Interviewer: Which surface of the target does this binder cover?

Designer: The target is a DUF982 domain-containing protein from the Rhizobium/Agrobacterium group, and the binder, a nanobody, covers a helical face, the loop that follows it and a neighbouring strand. Every structure and outcome here is computed, with no experiment to confirm it.

Interviewer: The target sequence is: MTSVTGATAISDHSAFWKKPISIDLDTGERMVLRSPQDALYALVSDWPVNGGVHQQRAIDFCRAWLAGRMPAETVRQAFILAALEAGLSINDDDDDGAGSPF

The starting nanobody is: QVQLQESGGGLVQAGGSLRLSCAASGSISSAAPRGWYRQAPGKEREFVATIKGSGSTEYADSVKGRFTISRDNAKNTVYLQMNSLKPEDTAVYYCAVGEFLSSNPGGELTYWGQGTQVTVSS

Modelled complex:
């Protein structure tokens, strides 16, 4: 991770997802998210639902990623669940299984 | 790593207009809220306007109808169009990028510019 403390990122702490996630809002707006940093901004500032269980878990994972304790791809999976909980349309062809029942 | 630089400030007579710009070094997430704050001498920094990743905007009551926030993602730039300026608008204006930009901004990913002076004479 490229950390707030200046530590050099390693592969399991990479700043960017291997494949971005696009989410479609009901208004026709599209947001492209490339990292746990992008996900954190969306989850805390622009999220269409309030107080979702998966929303909070994804926020916690983003915070853990900032602290160097969570791989970016793990945050990506948590974000997909939060988006599904919120009823958002997502496009993540590499991650077709992310919509799994939970 | 994000560095923010404001421009467009200056001296203007009451009733006039100014457009502030805030350019970011490097890419800023399109999901990131952007905002403007201001600080008059002897006062605390106060919220002016924010535009969220969705495009949703919010304004302080004191500037509603006179100020418009906008952004250009291709240029990594956020703008504040200030019309019908009043002497009470005199302040240093700060650009911000952050998780939650409101009257009490916060979050681990919050960045501030260095400020640009706006002076409105009567």
């Amino acid at each position: 991770m490229t950390s707030v403390t200046g530590a050099t990122a390693i592969s399991d702490h990479s700043a960017f997802w291997k494949k971005p996630i696009s989410i479609d809002l009901d208004t026709g707006e599209r947001m492209v998210l490339r990292s746990p940093q992008d996900a954190l901004y969306a989850l805390v500032s622009d999220w269409p639902v309030n107080g979702g269980v998966h929303q909070q878990r994804a926020i916690d994972f983003c915070r853990a990623w900032l602290a160097g304790r969570m791989p970016a791809e793990t945050v990506r999976q948590a974000f997909i669940l939060a988006a599904l909980e919120a009823g958002l349309s997502i496009n993540d062809d590499d991650d077709d299984g992310a919509g799994s029942p939970f | 790593q994000v560095q923010l630089q404001e421009s467009g400030g200056g001296l203007v007579q009451a009733g006039g207009s100014l457009r502030l710009s805030c350019a970011a070094s490097g890419s800023i997430s399109s999901a990131a809220p952007r905002g403007w704050y201001r600080q008059a001498p002897g006062k605390e920094r106060e919220f002016v306007a924010t535009i969220k990743g969705s495009g949703s905007t919010e304004y302080a009551d004191s500037v509603k109808g006179r100020f418009t926030i906008s952004r250009d993602n291709a240029k990594n730039t956020v703008y504040l169009q200030m019309n019908s300026l009043k002497p009470e608008d005199t302040a240093v204006y700060y650009c911000a990028v952050g998780e939650f930009l409101s009257s009490n901004p916060g979050g681990e990913l919050t960045y501030w510019g260095q400020g640009t002076q706006v002076t409105v004479s009567s």

Numbering runs sequentially along each chain, with no antibody scheme. What touches what?

Designer: The binder's CDR1 lies against target Met31, Asp38 and Tyr41. CDR2 hydrogen-bonds to the target loop at Ser45 and Asp46, while CDR3 reaches helical target residues including Tyr41, Arg63 and Leu66. This design is the current lead, and each mutant is built on whichever design leads at the time.

Interviewer: How does the mutant with S30Q and E108D stack up against it?

Designer: Roughly level in predicted binding, so neither change is kept. In CDR1, Ser30 only grazes target Val32, whereas Gln30 hydrogen-bonds to the target backbone at Arg30 and Val32 and rests against Met31. In CDR3, Asp108 preserves glutamate's salt bridge to target Arg63. Extra contacts need not mean a better design.

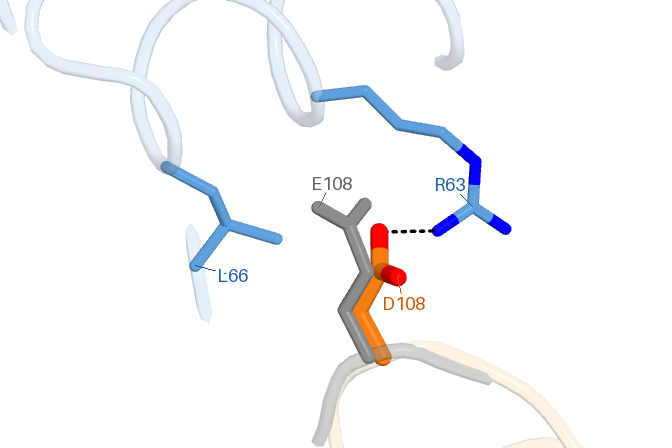
E108D is shown beside target Arg63 and Leu66, with the old side chain gray, the new one orange and target residues blue. These views use one predicted model apiece and draw its polar contacts as dashes; the description keeps to bonds found in a majority of the models.

Interviewer: How does binding shift, if at all, with A31H and L109F?

Designer: The prediction shifts sharply downward. In the current lead, binder Ala31 sits against target Met31 and Asp38, and binder Leu109 against target Gln37, Tyr41 and Leu66. The mutant cannot be placed reliably, so crowding by either new ring is only a guess.

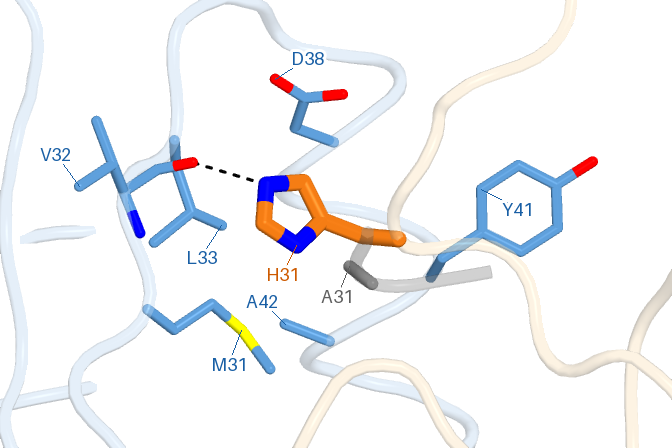
A31H is shown with target Met31, Asp38, Tyr41 and Ala42.

Interviewer: Is the mutant with S54F and L101G expected to keep, gain or lose binding?

Designer: It is expected to gain, and becomes the current lead. In CDR2, Ser54 hydrogen-bonds to target Asp46. Phe54 gives up the side-chain bond, keeps the backbone one and, as the pose shifts, nestles among target Leu25, Met31, Ala42, Trp47, Pro48 and Leu88. Filling that hydrophobic pocket probably helps, although L101G comes with it and could act indirectly: neither residue at that CDR3 position makes lasting target contact.

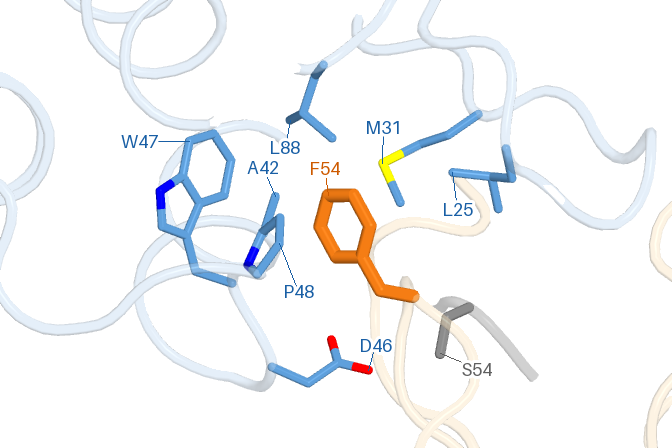
S54F is shown with target Leu25, Met31, Ala42, Asp46, Trp47, Pro48 and Leu88.

Interviewer: Gain, loss or no change from A31F, K52R and G53S?

Designer: A predicted loss. Binder Phe31 trades alanine's contact with target Ala42 for Val32, Leu33 and Asp38. Binder Arg52 keeps lysine's contact with target Asp46 but loses Ser45, while binder Ser53 adds hydrogen bonds to target Tyr41 and Ser45. The binder moves, perhaps to accommodate the ring, but no single change can be blamed.

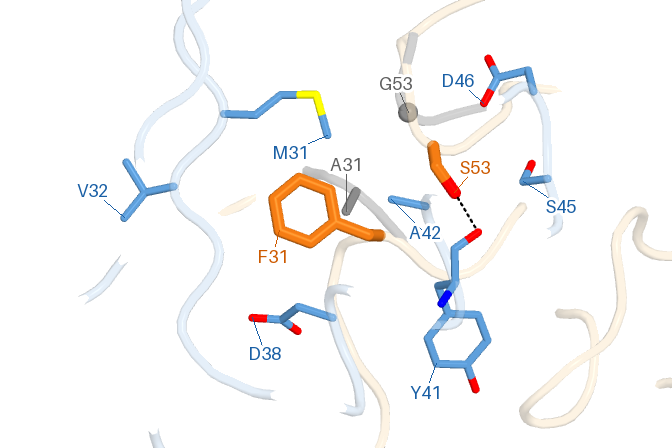
A31F and G53S are shown with target Met31, Asp38, Tyr41, Ser45 and Asp46.

Interviewer: Should I prioritize G53L when choosing which binders to make?

Designer: No, predicted binding falls steeply. Gly53 in CDR2 makes a backbone hydrogen bond to target Asp46. Leucine keeps it and presses against target Met31, Tyr41 and Ala42, while binder Ala31 loses its own contact with that alanine. The larger side chain may be competing with its neighbour for room.

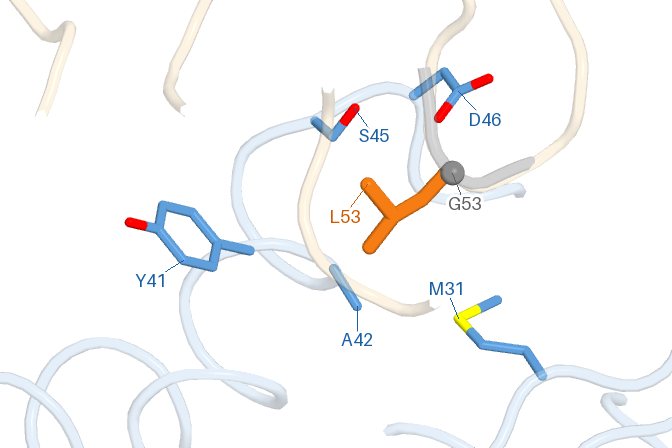
G53L is shown with target Met31, Tyr41, Ala42 and Asp46.

Interviewer: Should the S56R mutant bind worse than the current lead?

Designer: No, it is predicted to bind about the same, and the lead stays. Ser56 in CDR2 hydrogen-bonds to target Asp46 through both backbone and side chain. Arginine retains the backbone bond and the packing, which suggests that the hydroxyl is dispensable.

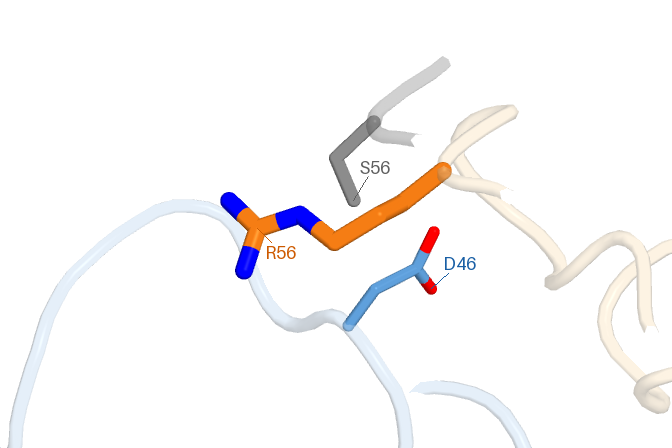
S56R is shown with target Asp46.

Interviewer: How does A31T compare with the current lead?

Designer: It falls behind in predicted binding. Threonine keeps alanine's contacts with target Met31 and Ala42, reaches Leu33 and hydrogen-bonds to the backbone of Asp38. Those contacts don't explain the loss, though tucking a hydroxyl among greasy side chains may carry a cost.

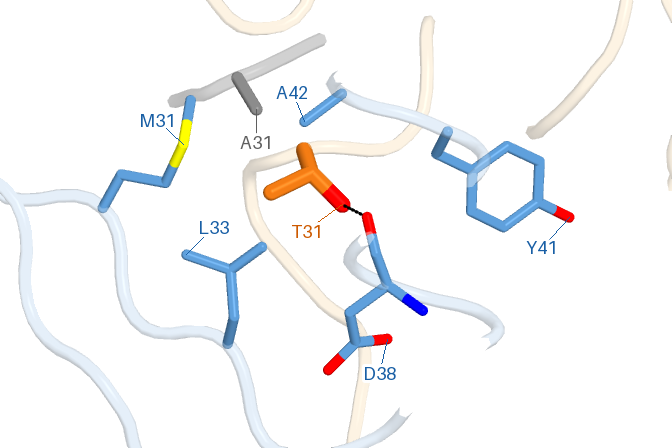
A31T is shown with target Met31, Leu33, Asp38 and Ala42.

Interviewer: Does binding move either way with G53R?

Designer: It moves far downward in the prediction. Binder Gly53 lies close enough to bond to target Asp46, and with arginine no dependable arrangement of the complex emerges. A long, charged side chain plausibly fails to fit there.

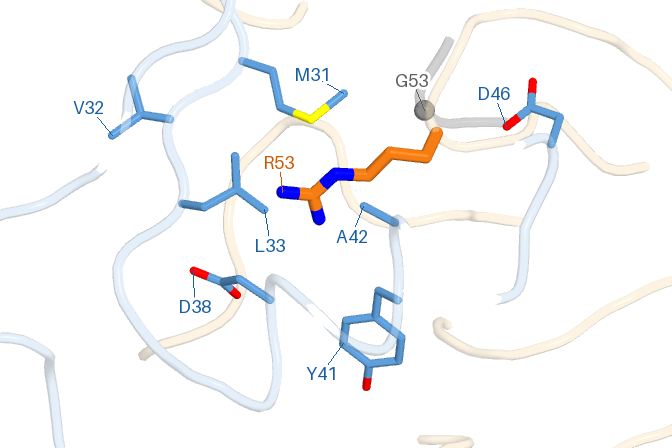
G53R is shown with target Met31, Asp38, Tyr41, Ala42 and Asp46.

Interviewer: Would you expect G53S, E99G and L109W together to keep, gain or lose binding?

Designer: A gain is predicted, and all three pass into the current lead. Binder Ser53 keeps glycine's bond to target Asp46, adds a backbone bond to Ser45 and offers its hydroxyl to the backbone of Tyr41. In CDR3, Gly99 largely gives up glutamate's contact with target Tyr41, and position 109 has no persistent contact before or after. Serine's bonds are a plausible cause, but this mutant doesn't isolate them.

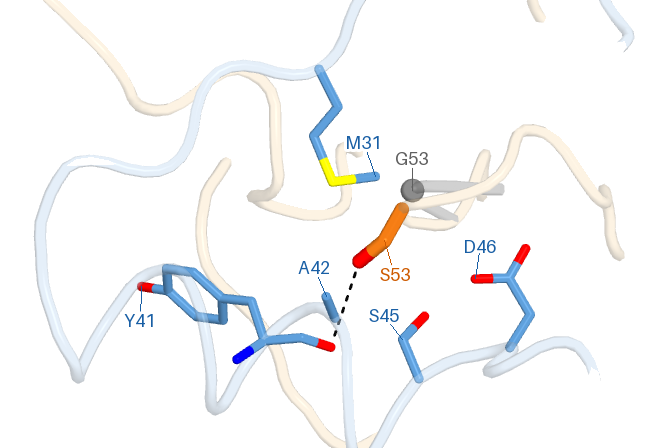
G53S is shown with target Tyr41, Ser45 and Asp46.

Interviewer: Is S53M a gain, a loss or neither?

Designer: A large predicted loss. Methionine contacts target Met31, Leu33 and Ala42 but forfeits serine's hydrogen bonds to Tyr41 and Ser45. Added hydrophobic contact apparently cannot replace a small, polar fit at this position.

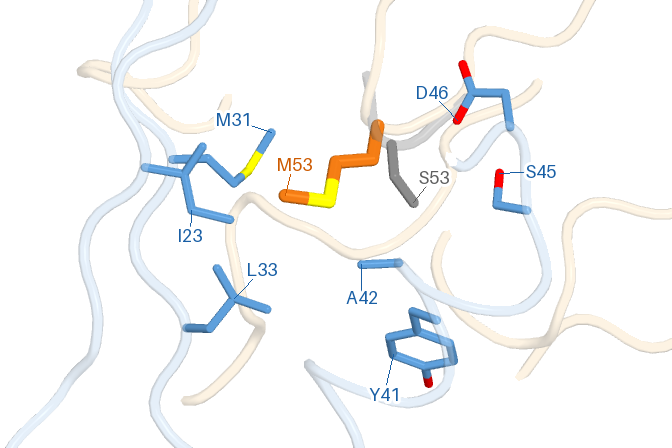
S53M is shown with target Met31, Leu33, Tyr41, Ala42 and Ser45.

Interviewer: Does the mutant with S53F and F54L deserve priority?

Designer: No, modelled binding falls. Binder Phe53 exchanges serine's bonds to target Tyr41 and Ser45 for packing against Ile23, Met31, Leu33 and Ala42. Binder Leu54 still touches target Asp46, Trp47 and Pro48 but misses the rest of the pocket. The relocated ring may compensate, though only partly.

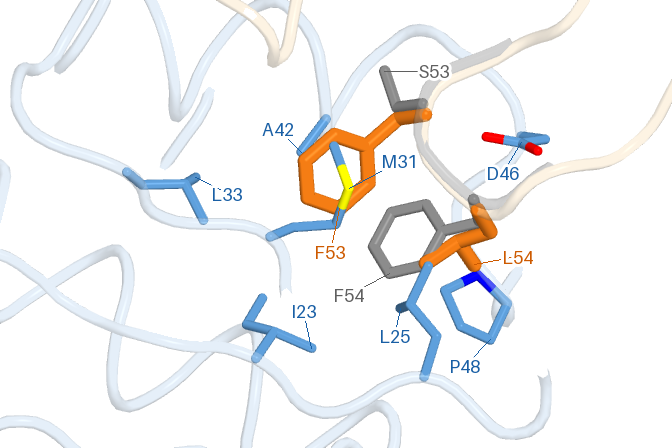
S53F and F54L are shown with target Ile23, Leu25, Met31, Leu33, Ala42 and Pro48.

Interviewer: Should P33L with S53N bind worse than the current lead?

Designer: Yes, far worse by prediction. In CDR1, Pro33 rests on target Tyr41, whereas Leu33 merely brushes target Ser45. Binder Asn53 keeps the bonds to target Tyr41 and Asp46 but drops the one to Ser45. Either the loss of proline's rigidity or asparagine's extra size could be responsible.

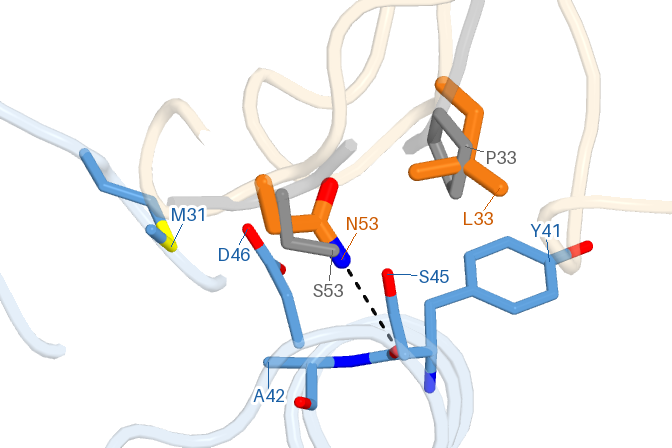
P33L and S53N are shown with target Tyr41, Ser45 and Asp46.

Interviewer: Where does F54S stand against the current lead?

Designer: Far behind in predicted binding. Without the ring that spans the target pocket around Leu25, Trp47 and Leu88, the binder has no trustworthy placement. The starting design also has serine here, but the current lead appears to depend on phenylalanine as an anchor.

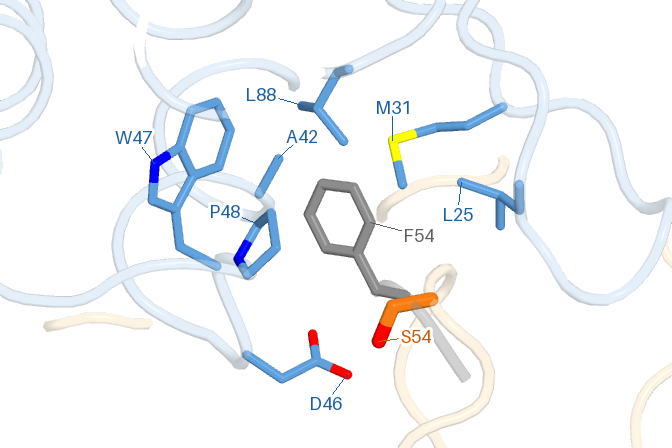
F54S, laid onto the earlier design's pose, is shown with target Leu25, Met31, Trp47 and Leu88.

Interviewer: What shift, if any, comes with S30G, A32V and G98H?

Designer: Computed binding shifts downward. Binder Gly30 loses serine's hydrogen bond to the backbone of target Val32. The binder's own Val32 leans on target Tyr41 as alanine does, while His98 in CDR3 loses glycine's backbone bond to that tyrosine. The missing bonds may matter, but the three effects can't be separated.

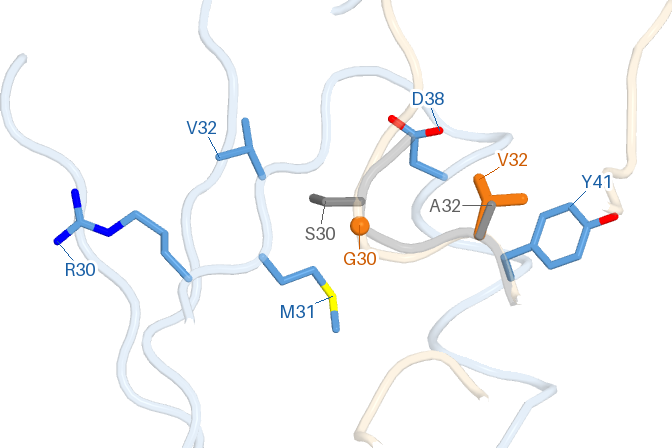
S30G and A32V are shown with target Met31, Val32, Asp38 and Tyr41.

Interviewer: Is A31I likely to keep, gain or lose binding?

Designer: It is predicted to gain, and joins the current lead. Binder Ala31 touches target Met31 and Asp38, and isoleucine extends that to Tyr41 and Ala42. Binder Ser53 also gains a side-chain bond to target Ser45, and binder Phe100 picks up target Gln37 and Leu66, though a few other contacts lapse. Isoleucine branches like threonine but has no hydroxyl, so this spot seems to suit a nonpolar side chain without a ring.

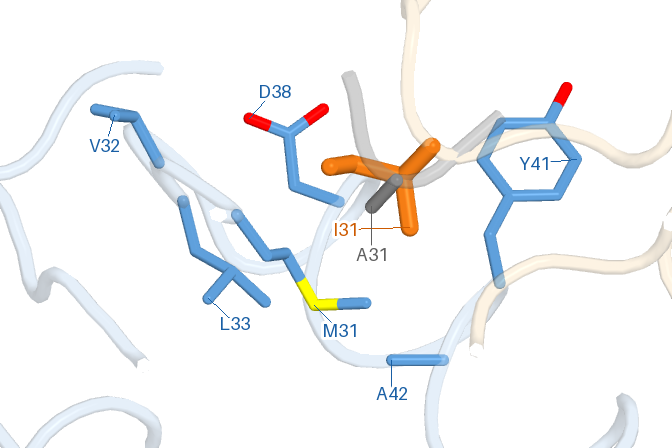
A31I is shown with target Met31, Asp38, Tyr41 and Ala42.

Interviewer: Gain, loss or no change from P33N, F54Y and F100V?

Designer: A large loss in the prediction. Binder Asn33 hydrogen-bonds to target Tyr41 and Ser45, which proline hardly reaches, and binder Tyr54 keeps phenylalanine's contacts. In CDR3, Phe100 covers target Gln37, Leu40, Tyr41 and Leu66, and valine loses both leucines. That lost packing, a hydroxyl in the greasy pocket or a looser CDR1 could each contribute.

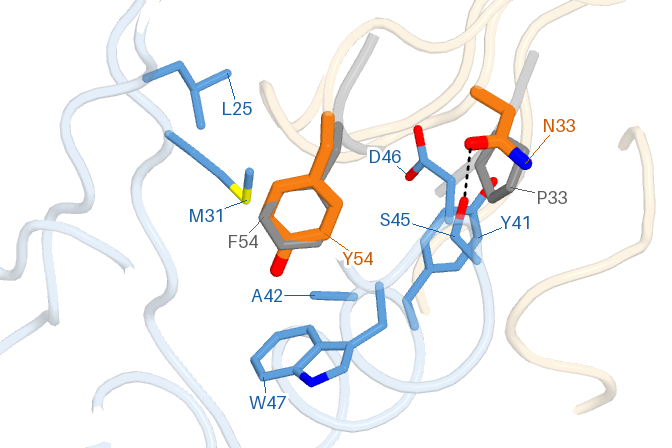
F54Y and P33N are shown with target Leu25, Tyr41, Ser45 and Trp47.

Interviewer: Should I put the mutant with F54I, G55E and F100L high on my list?

Designer: No, expected binding drops heavily. Binder Ile54 reaches only target Met31, Asp46 and Trp47, and binder Leu100 loses target Gln37 and Leu66. Binder Glu55 keeps glycine's backbone bond to target Asp46 but brings a negative charge near target Glu29, whose salt bridge to the binder's framework Arg71 disappears. Repulsion and thinner packing are both plausible causes.

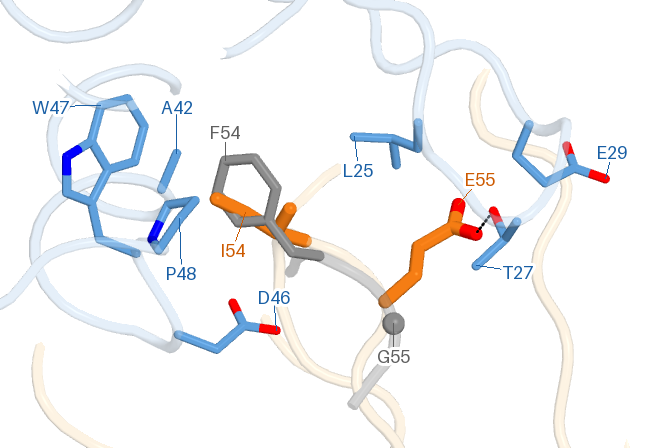
F54I and G55E are shown with target Leu25, Glu29, Asp46 and Trp47.

Interviewer: Would F54E bind any worse than the current lead?

Designer: Yes, it is predicted to be much worse. Binder Phe54 fills the pocket beside target Trp47, and with glutamate the complex is too uncertain to read contacts from. Burying a charge among hydrophobic residues, next to the target's acidic Asp46, is probably costly.

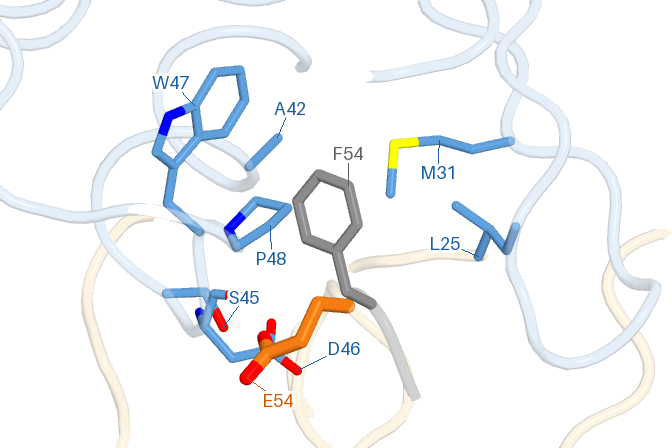
F54E is shown with target Leu25, Met31, Asp46 and Trp47.

Interviewer: How does S53G measure up against the current lead?

Designer: It trails far behind in predicted binding. Glycine keeps the backbone bond to target Asp46 but loses serine's bonds to Ser45, and binder Ile31 slips off target Ala42. As a lone change, this shows that serine matters in this design, perhaps by holding CDR2 in place.

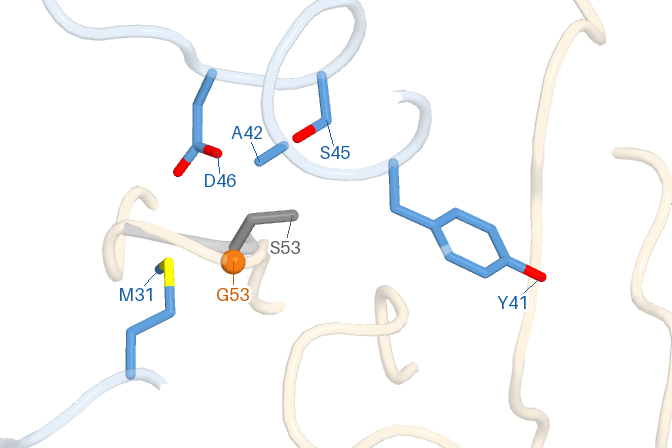
S53G is shown with target Ala42, Ser45 and Asp46.

Interviewer: Which design comes out best overall?

Designer: The one carrying A31I, G53S, S54F, E99G, L101G and L109W. It is predicted to bind far better than the starting nanobody, with a confidently modelled interface.

Its sequence is: QVQLQESGGGLVQAGGSLRLSCAASGSISSIAPRGWYRQAPGKEREFVATIKSFGSTEYADSVKGRFTISRDNAKNTVYLQMNSLKPEDTAVYYCAVGGFGSSNPGGEWTYWGQGTQVTVSS

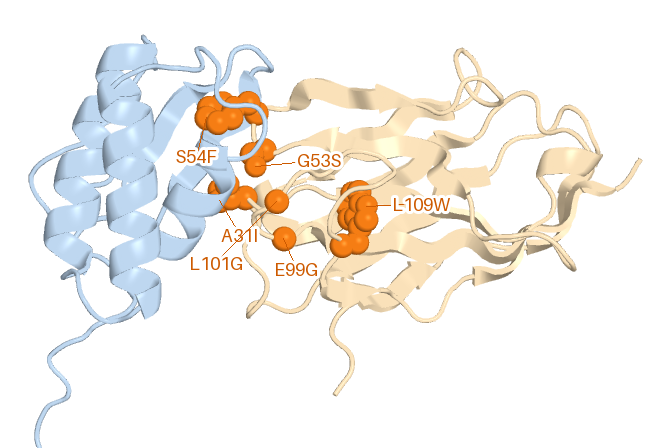
The whole final complex is shown with the target pale blue, the binder pale orange and side chains that differ from the start as orange spheres.

Interviewer: So what does this target want from a binder?

Designer: The predictions favor phenylalanine at binder position 54, in the target pocket lined by Leu25, Met31, Ala42, Trp47, Pro48 and Leu88. Beside it they favor a small, polar serine at 53, bonded to target Ser45, with the binder backbone from 53 to 56 gripping target Asp46. At binder position 31 they favor isoleucine, bridging the target's strand and helix.

Around that core, binder Phe100 covers the target helices near Tyr41 and Leu66, binder Ser29 bonds to target Asp38, and binder Arg71 pairs with target Glu29, though no mutant isolates their contributions. Binder position 56 tolerates arginine.

On the binder, the predictions disfavor glycine or bulky residues at 53, serine or glutamate at 54, and threonine at 31. Rings at 31, other replacements at 54, an acid at 55 and smaller residues at 100 also fare poorly, but appear only alongside other changes. Throughout, a side chain whose size and polarity match its site seems to count for more than one that simply adds contacts.